# Designing a minibinder for an Aha1-like protein

How can a small helical protein grip a surface that mixes oily patches with charged groups and exposed backbone? Covering nonpolar side chains is favorable, but polar groups stripped of water need new partners. That is the problem posed by this site on the Activator of Hsp90 ATPase homolog 1-like protein from Alphaproteobacteria. All structures and binding outcomes here come from computation, not measurement.

Target sequence: MTELPKNYEEIIQVSASQEACFQAVATQMDKWWTRSTEGGLNGVGDKVTARFPPDYGFWTFEATSFERPNCIKMICTDAHHKVEGQPKEIDQEWLGTKIIWEFKTIGGKTEIKMTHEGLTPMLNCWEICLDGWNHFFKNSLKSFLCGEEPSPHVSI

Starting binder: NTVRELADELQVLSELLEAISSRISHADRMYAKLAIKAILRYAREENFREMREVLEHMLSNYRGRAVFEPIVRQVEKIRRMVGRAIRRQ

In silico complex, binder last:
Amino acid sequence: MTELPKNYEEIIQVSASQEACFQAVATQMDKWWTRSTEGGLNGVGDKVTARFPPDYGFWTFEATSFERPNCIKMICTDAHHKVEGQPKEIDQEWLGTKIIWEFKTIGGKTEIKMTHEGLTPMLNCWEICLDGWNHFFKNSLKSFLCGEEPSPHVSI
Amino acid sequence: NTVRELADELQVLSELLEAISSRISHADRMYAKLAIKAILRYAREENFREMREVLEHMLSNYRGRAVFEPIVRQVEKIRRMVGRAIRRQ
């Protein structure tokens, strides 16, 4: 169908400073991604866990690069994903994948590029995770950084 | 027939989900839709035991959460229908 599988990769532009954007990813995932975020990144080797209660999943990331305010790289070191009607292989599909966050000031705005290395159309979770990132990265994070209401996952 | 009756009740469940979708998180809506799709597939396959497992998991996720009360009631109705279908096997 396609020639080569491509990693999920998207770009947003926001008026918030590059430092504010870096900080939002490093320590404020609870504000835009999931309220049930544990930990945060303040240097290489630090870990953060994004949980989706009640039982949808969780993913733990460890920072492998931490270059304030330009770049965060993180690797998924623990993964659980439960989706009804999907094969069990979906459970750990994020394990070992990498997320690369790049921040640049362009024309008085900040460009945020997120590349999820290993998240490709070949994964069982592709459509689910594509929809998730399009919501959380492109909508929720952008709203948070623009002073608008973000939409992180909350279990109510 | 049982499969048609289940499909009708799953359509009602889908409509109830849409009615609350602005009051629940993106993840809640997405995973509920996937569960309904799985149940519908299992109904077509007459795999009532797998249907029951998904329905029980939905109940464990949604019971005690007020916004989901209409969903819980409809899932319980469908579970009773599936239970009867299992006993007829």
């Amino acid at each position: 169908m396609t020639e080569l599988p491509k990693n999920y990769e998207e770009i947003i532009q926001v008026s918030a400073s590059q430092e504010a954007c870096f900080q939002a990813v490093a320590t404020q995932m609870d504000k835009w991604w999931t309220r049930s975020t544990e930990g945060g990144l303040n240097g290489v080797g630090d870990k953060v866990t994004a949980r989706f209660p009640p039982d949808y999943g969780f993913w733990t990331f460890e920072a492998t690069s931490f270059e304030r305010p330009n770049c965060i790289k993180m690797i998924c070191t623990d993964a659980h994903h439960k989706v009804e009607g999907q094969p069990k292989e979906i459970d750990q599909e994020w394990l070992g994948t990498k997320i690369i966050w790049e921040f640049k000031t362009i024309g008085g705005k900040t460009e945020i590029k997120m590349t999820h290395e290993g998240l490709t159309p070949m994964l069982n979770c592709w459509e689910i995770c594509l929809d998730g990132w399009n919501h959380f990265f492109k909508n929720s994070l952008k709203s948070f950084l623009c002073g608008e209401e973000p939409s992180p996952h909350v279990s109510i | 027939n049982t499969v048609r009756e289940l499909a009708d009740e799953l359509q009602v469940l889908s409509e109830l989900l849409e009615a609350i979708s602005s009051r629940i998180s993106h993840a809640d809506r997405m995973y509920a839709k996937l569960a309904i799709k799985a149940i519908l597939r299992y109904a077509r396959e007459e795999n009532f035991r797998e249907m029951r497992e998904v329905l029980e998991h939905m109940l464990s996720n949604y019971r005690g959460r007020a916004v989901f009360e209409p969903i819980v009631r409809q899932v319980e109705k469908i579970r009773r229908m599936v239970g009867r279908a299992i006993r007829r096997q």

The 89-residue binder meets the target mainly through helices 2 and 3 and nearby loops. Every substitution is in the binder, and each variant is compared with the baseline, the best design so far.

## Leu34 to Val

Q: What happens when Leu34, in helix 2, becomes Val?

A: Computed binding drops sharply. Leu34 lies against the target's Val83 and Ile128, whereas the variant has no reliable docked position. Valine is shorter and less suited to helices, so it probably fills this nonpolar patch poorly.

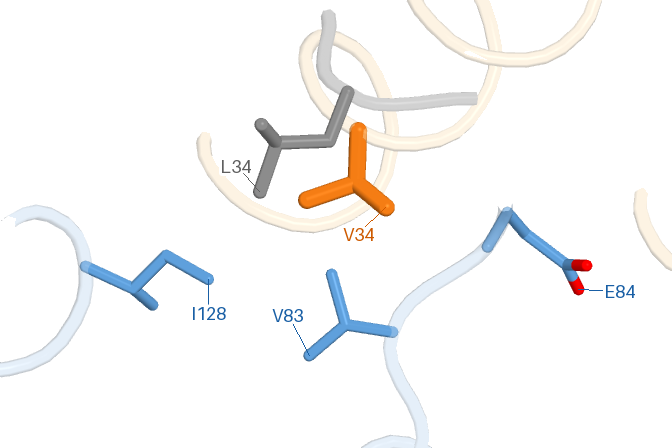
Leu34 to Val, overlaid on the baseline pose near target Val83, Glu84 and Ile128, with the old side chain gray, the new orange and target residues blue. The close-ups each come from a single predicted structure, whose polar contacts are dashed; the discussion ignores those that don't recur across predictions.

## Asn61 to Phe, Arg65 to Gln

Q: How do Phe61 in helix 3 and Gln65 in the following loop fare?

A: The variant is expected to be a much weaker binder, and the model cannot place it with confidence. Asn61 normally touches target Pro54, while Arg65 hydrogen-bonds to the backbone of target Ile156. The ring may crowd, or glutamine may fall short.

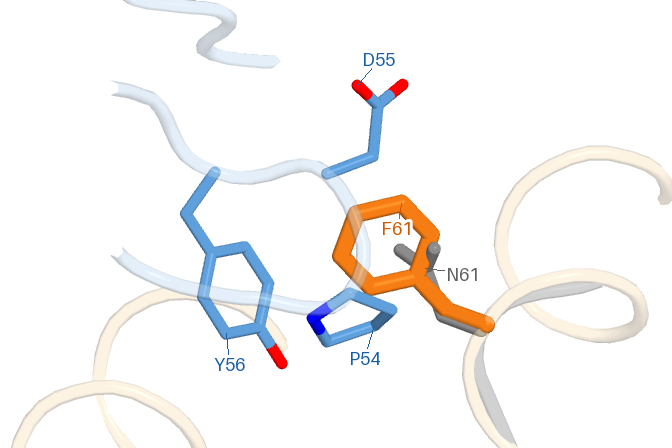
Asn61 to Phe, overlaid on the baseline pose near target Pro54, Asp55 and Tyr56.

## Ala27 to Gly, Tyr31 to Pro, Asn61 to Leu

Q: What follows from Gly27 and Pro31 in helix 2, together with Leu61?

A: By the model, binding is far less likely. No dependable pose remains. In the baseline, Ala27 nestles among target Phe52, Tyr56 and His153, and Tyr31 meets target Tyr56 and His81. Glycine and proline both destabilize helices, a plausible cause, though Leu61 beside target Pro54 may contribute.

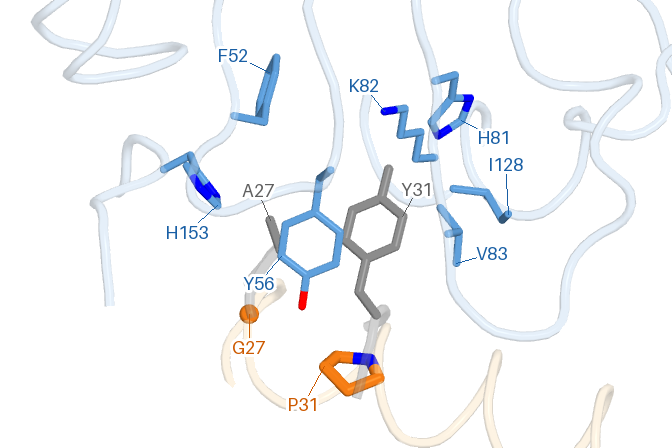
Tyr31 to Pro and Ala27 to Gly, with target Phe52, Tyr56, His81 and His153.

## Tyr31 to Phe, Ala35 to Asp, Asn61 to Asp

Q: What does combining Phe31, Asp35 and Asp61 do?

A: Computed binding falls steeply, leaving the pose uncertain. Phenylalanine lacks the hydroxyl available for Tyr31's hydrogen bond to target His81. The aspartates bring negative charge near target Glu84 and the loop carrying Pro54 and Asp55. Any of these could be costly.

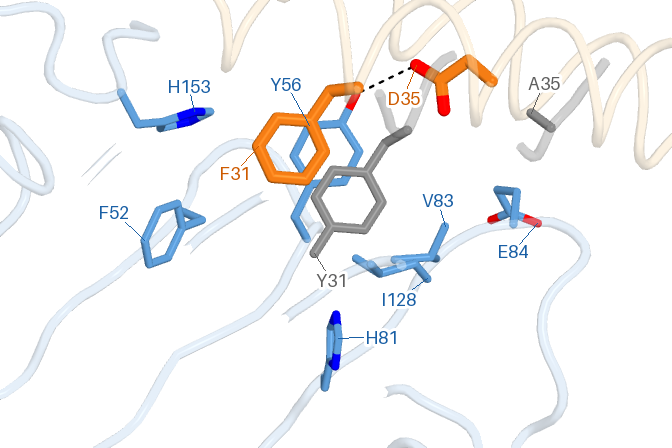
Tyr31 to Phe and Ala35 to Asp, with target Tyr56, His81 and Glu84.

## Asp28 to Glu, Leu34 to Phe

Q: What comes of larger side chains at these helix 2 positions?

A: A much weaker binder is expected. Glu28 keeps the hydrogen bond to target Tyr56 and adds contact with His153. Phe34 keeps target Ile128 but trades Val83 for Glu127. Binder Arg41 loses its hydrogen bond to the target's Gly85 backbone, and other contacts rearrange, suggesting that the added bulk displaces the helix.

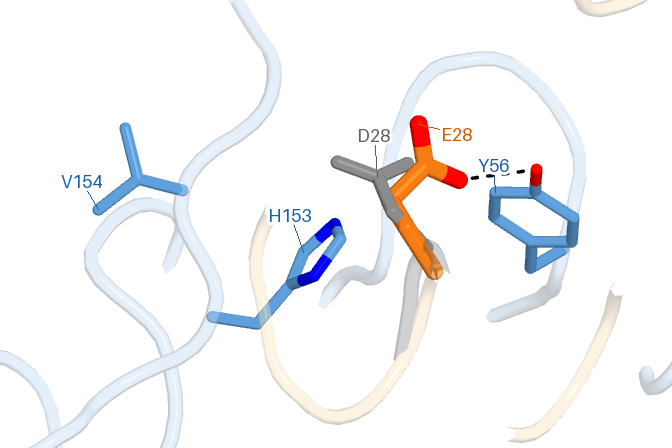
Asp28 to Glu, with target Tyr56, His153 and Val154.

## Ala43 to Gly

Q: What is the effect of removing this methyl group from helix 2?

A: Computed binding goes up. Neither residue makes lasting contact with the target, so the contacts do not explain the gain. Gly43 joins the baseline.

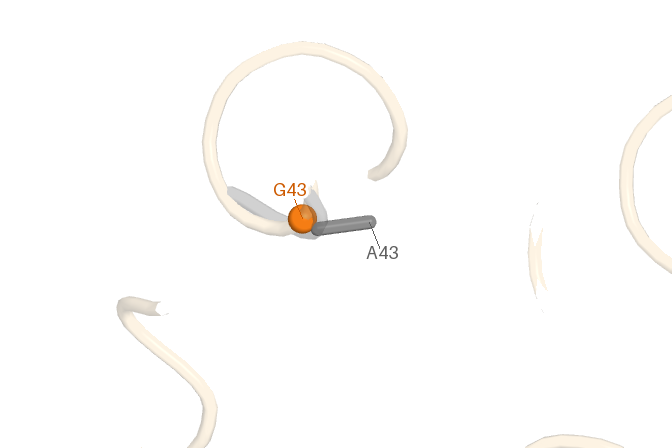
Ala43 to Gly, with no target residue close enough to show.

## Met30 to Leu

Q: How does leucine compare with methionine at this helix 2 position?

A: The variant is much less likely to bind, by the model. Met30 rests against target Ile128 and Asp131, which leucine only grazes, and binder Ala35 loses contact with target Glu84. Methionine's longer, flexible chain seems to matter in this baseline.

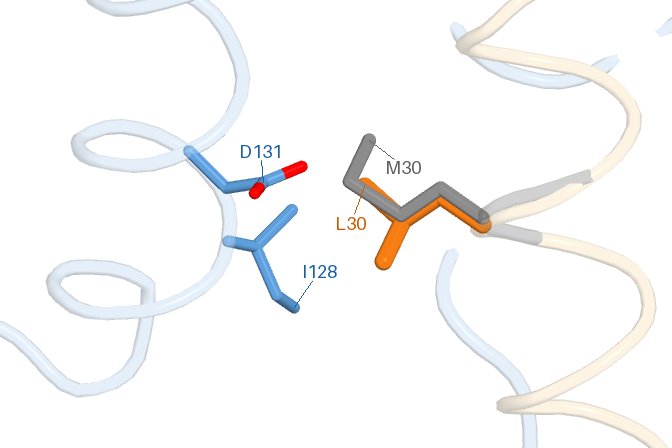
Met30 to Leu, with target Ile128 and Asp131.

## His26 to Phe, Leu34 to Met, Ala66 to Glu

Q: What results from Phe26 and Met34 in helix 2, with Glu66 in helix 4?

A: Computed binding is about the same, so the baseline stays. His26 hydrogen-bonds to target Asp131 and touches His135. Phe26 gives up that bond but spreads across target Asp131, Gly132, His135 and Phe136, while binder Met30 loses Asp131. Met34 keeps leucine's partners and adds target Gln86, and position 66 stays off the interface. Gains and losses may cancel.

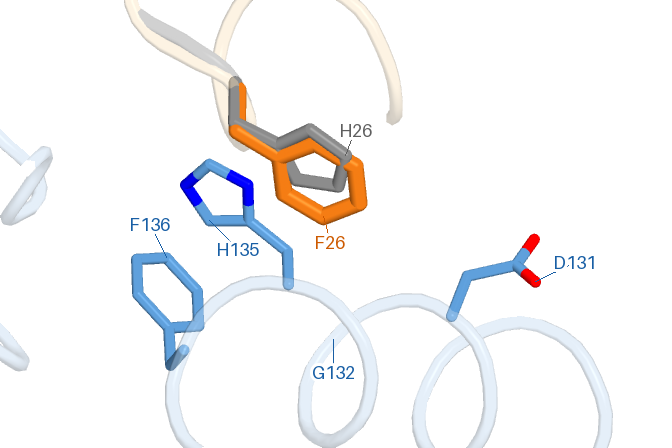
His26 to Phe, with target Asp131, Gly132, His135 and Phe136.

## His26 to Phe, His57 to Arg

Q: And if Phe26 comes with Arg57 in helix 3?

A: This variant is expected to be a stronger binder. Phe26 covers the same stretch of target helix, where Gly132 leaves room for a ring, and binder Met30 again loses target Asp131. Arg57 gives up histidine's hydrogen bonds to target Asp55 and Glu84 and its contact with Lys82, but forms a salt bridge with Glu84. Both changes make chemical sense, though neither is tested alone. Both enter the baseline.

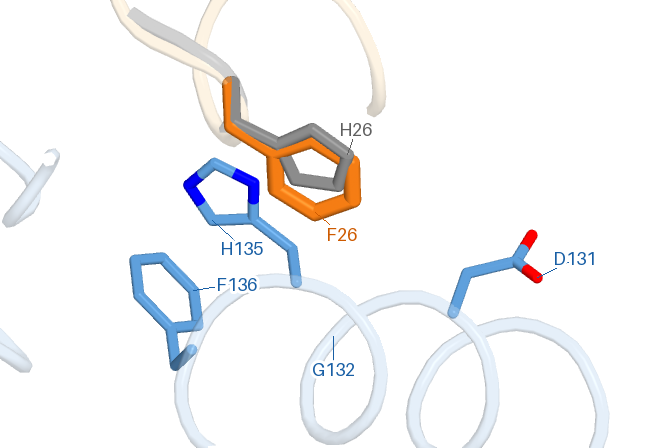
His26 to Phe, with target Asp131, Gly132, His135 and Phe136.

## Met30 to Leu, alongside Phe26 and Arg57

Q: What does Leu30 do in this baseline?

A: Computed binding hardly moves, and Met30 stays. Leucine again only brushes target Ile128 and Asp131, and binder Ala27 loses target Phe52. Here Met30 holds only Ile128, with Phe26 covering Asp131, so there may be less to lose. A substitution's cost can depend on its surroundings.

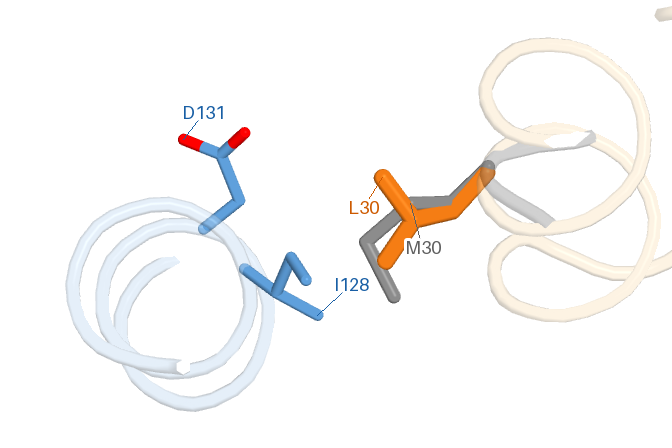
Met30 to Leu, with target Ile128 and Asp131.

## Phe26 to Leu, Leu34 to Met, Ala35 to Leu

Q: How does this reshaping of helix 2's nonpolar face turn out?

A: Binding becomes far less likely in the model, which finds no convincing pose. Met34, by target Ile128, was tolerated in an earlier combination. Suspicion therefore falls on losing the ring beside target His135 and Phe136, or on crowding target Glu84 with Leu35.

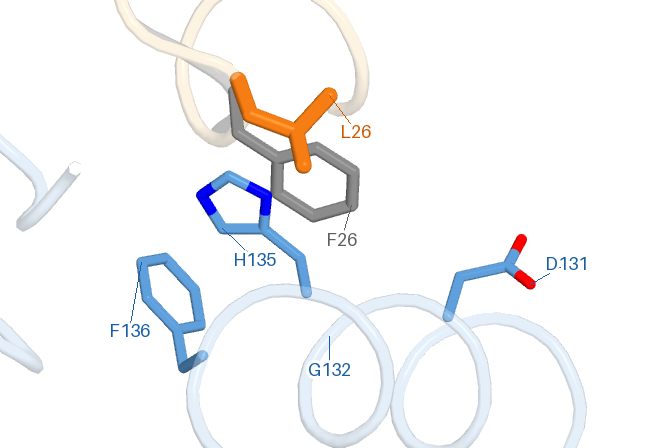
Phe26 to Leu, overlaid on the baseline pose near target Asp131, Gly132, His135 and Phe136.

## Tyr31 to Leu

Q: What happens with an aliphatic side chain at position 31?

A: Computed binding plunges. The complex no longer has a well-defined arrangement. Leucine offers neither tyrosine's flat ring against target Tyr56 and His81 nor its hydrogen bond to His81. Since this substitution stands alone, it suggests that nonpolar bulk is not enough here.

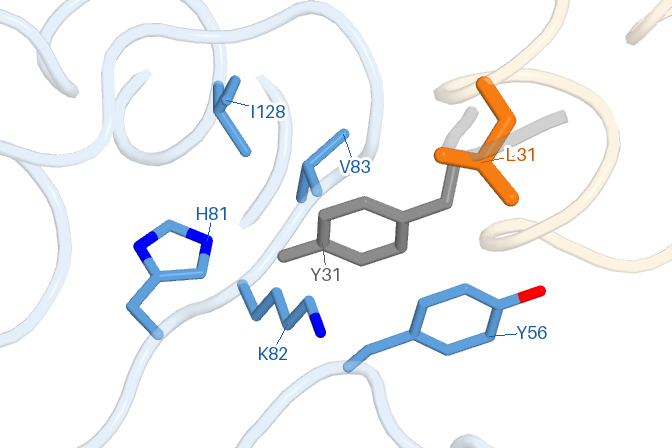
Tyr31 to Leu, with target Tyr56, His81, Val83 and Ile128.

## Tyr62 to Asp

Q: What does exchanging this helix 3 ring for a carboxylate do?

A: The expected result is a far weaker binder. Tyr62 only skims target Tyr56, and Asp62 makes no lasting contact. So small a contact hardly explains the drop; perhaps the ring supports the binder's own fold.

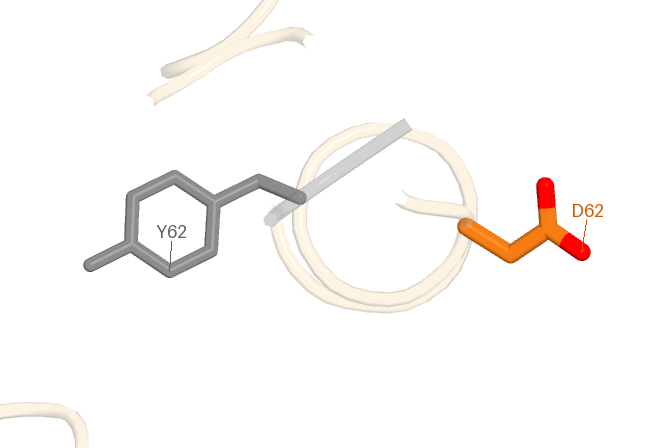
Tyr62 to Asp, with the baseline overlaid on the variant's pose and no target residue close enough to show.

## Ala27 to Gln

Q: How does a longer, polar side chain fare at position 27?

A: Computed binding goes down. Gln27 keeps alanine's contacts with target Phe52, Tyr56 and His153 and also reaches Phe136. Burying an amide among these rings may cost more than the added contact returns.

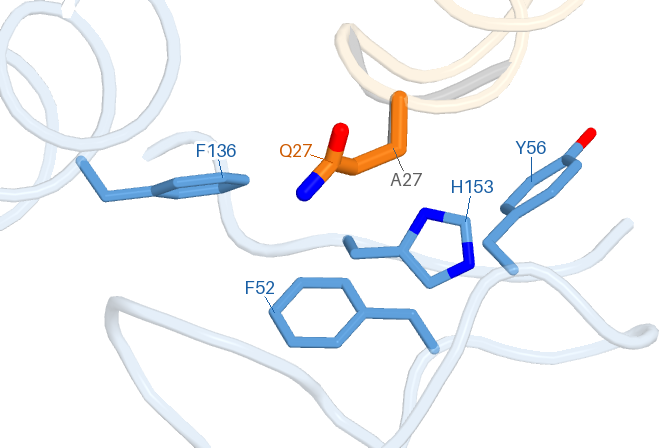
Ala27 to Gln, with target Phe52, Tyr56, Phe136 and His153.

## Leu16 to Ala, Ser25 to Asp, Met30 to Leu

Q: What do Ala16 in helix 1, Asp25 in the loop before helix 2, and Leu30 do together?

A: The variant is more likely to bind, by the model. Asp25 keeps serine's hydrogen bond to target His153 and adds bonds to the backbone of Val154 and Ser155, whose NH groups would suit a carboxylate. Binder Asp28 and Arg65 now hydrogen-bond to target Ser155, and binder Tyr62 to target Tyr56. Position 16 is off the interface and Leu30 only grazes target Ile128, so Asp25 is the likeliest contributor, though it is not isolated. All three carry forward.

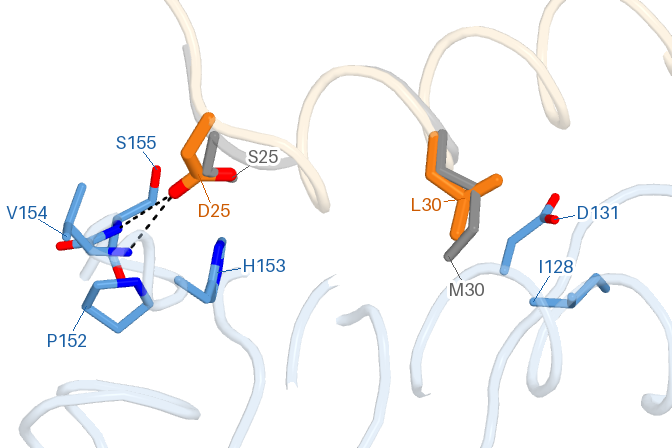
Ser25 to Asp and Met30 to Leu, with target Ile128, His153, Val154 and Ser155.

## Ala27 to Leu, Val54 to Leu

Q: What follows from leucines at position 27 and at position 54 in helix 3?

A: Computed binding declines steeply, and no trustworthy pose emerges. Leu27 may overfill alanine's niche among target Phe52, Tyr56 and His153. Leu54 could also crowd target Glu84, which Val54 already touches.

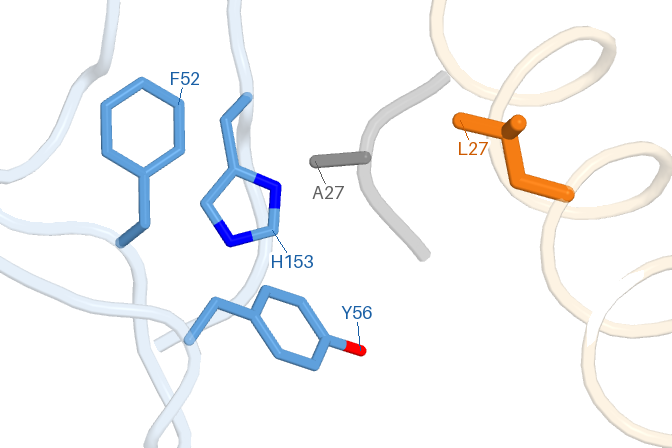
Ala27 to Leu, overlaid on the baseline pose near target Phe52, Tyr56 and His153.

## Asp25 to Asn, Arg41 to Ser, Tyr42 to Gln

Q: How do Asn25 and, in helix 2, Ser41 and Gln42 compare?

A: This variant is expected to be a weaker binder. Asn25 keeps the backbone bond to target Val154 but loses His153 and Ser155, and binder Asp28 and Arg65 also release Ser155. Ser41 and Gln42 lose Arg41's hydrogen bond and Tyr42's faint contact with target Gly85. Either region could account for the decline.

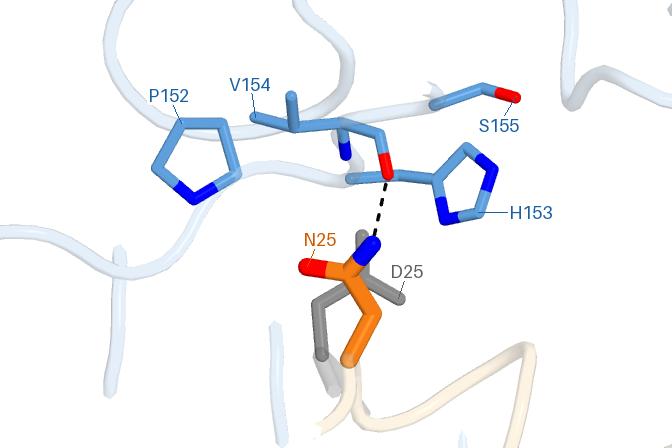
Asp25 to Asn, with target His153, Val154 and Ser155.

## What this target wants

The best design carries Ala16, Asp25, Phe26, Leu30, Gly43 and Arg57. It is expected to be a much stronger binder than the starting design, and its interface is predicted with confidence.

Final binder: NTVRELADELQVLSEALEAISSRIDFADRLYAKLAIKAILRYGREENFREMREVLERMLSNYRGRAVFEPIVRQVEKIRRMVGRAIRRQ

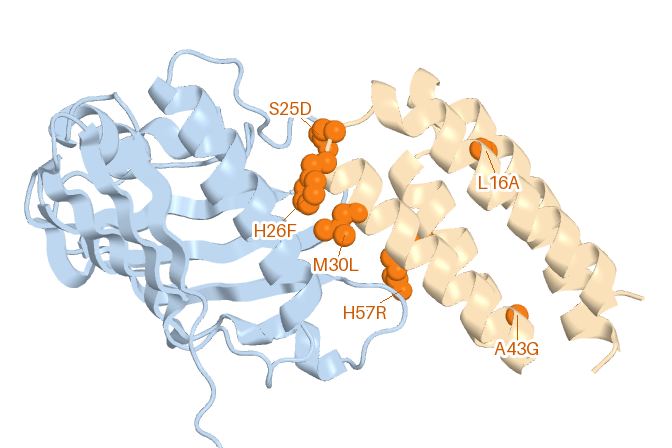
The final complex, with the target pale blue, the binder pale orange and side chains that differ from the start as orange spheres.

The predictions favor a closely fitted helix 2. They place an aromatic ring at binder position 26 against the target helix around Gly132, and a small alanine at 27 among the target's rings. Position 31 suits tyrosine, which both contacts and hydrogen-bonds to target His81, and 34 suits a leucine-sized side chain against target Val83 and Ile128.

Around this core, the favored design matches polar partners. Binder Asp25, Asp28 and Arg65 hold the target's His153 to Ser155 segment, Arg57 pairs with target Glu84, and Arg41 reaches the target's Gly85 backbone. Binder Tyr62, which hydrogen-bonds to target Tyr56, is also worth keeping.

The predictions disfavor valine at 34, leucine at 31, glutamine at 27 and aspartate at 62. Less certainly, because these come only in combinations, they argue against proline in helix 2, extra bulk at 27, 34 or 35, and negative charge beside target Glu84.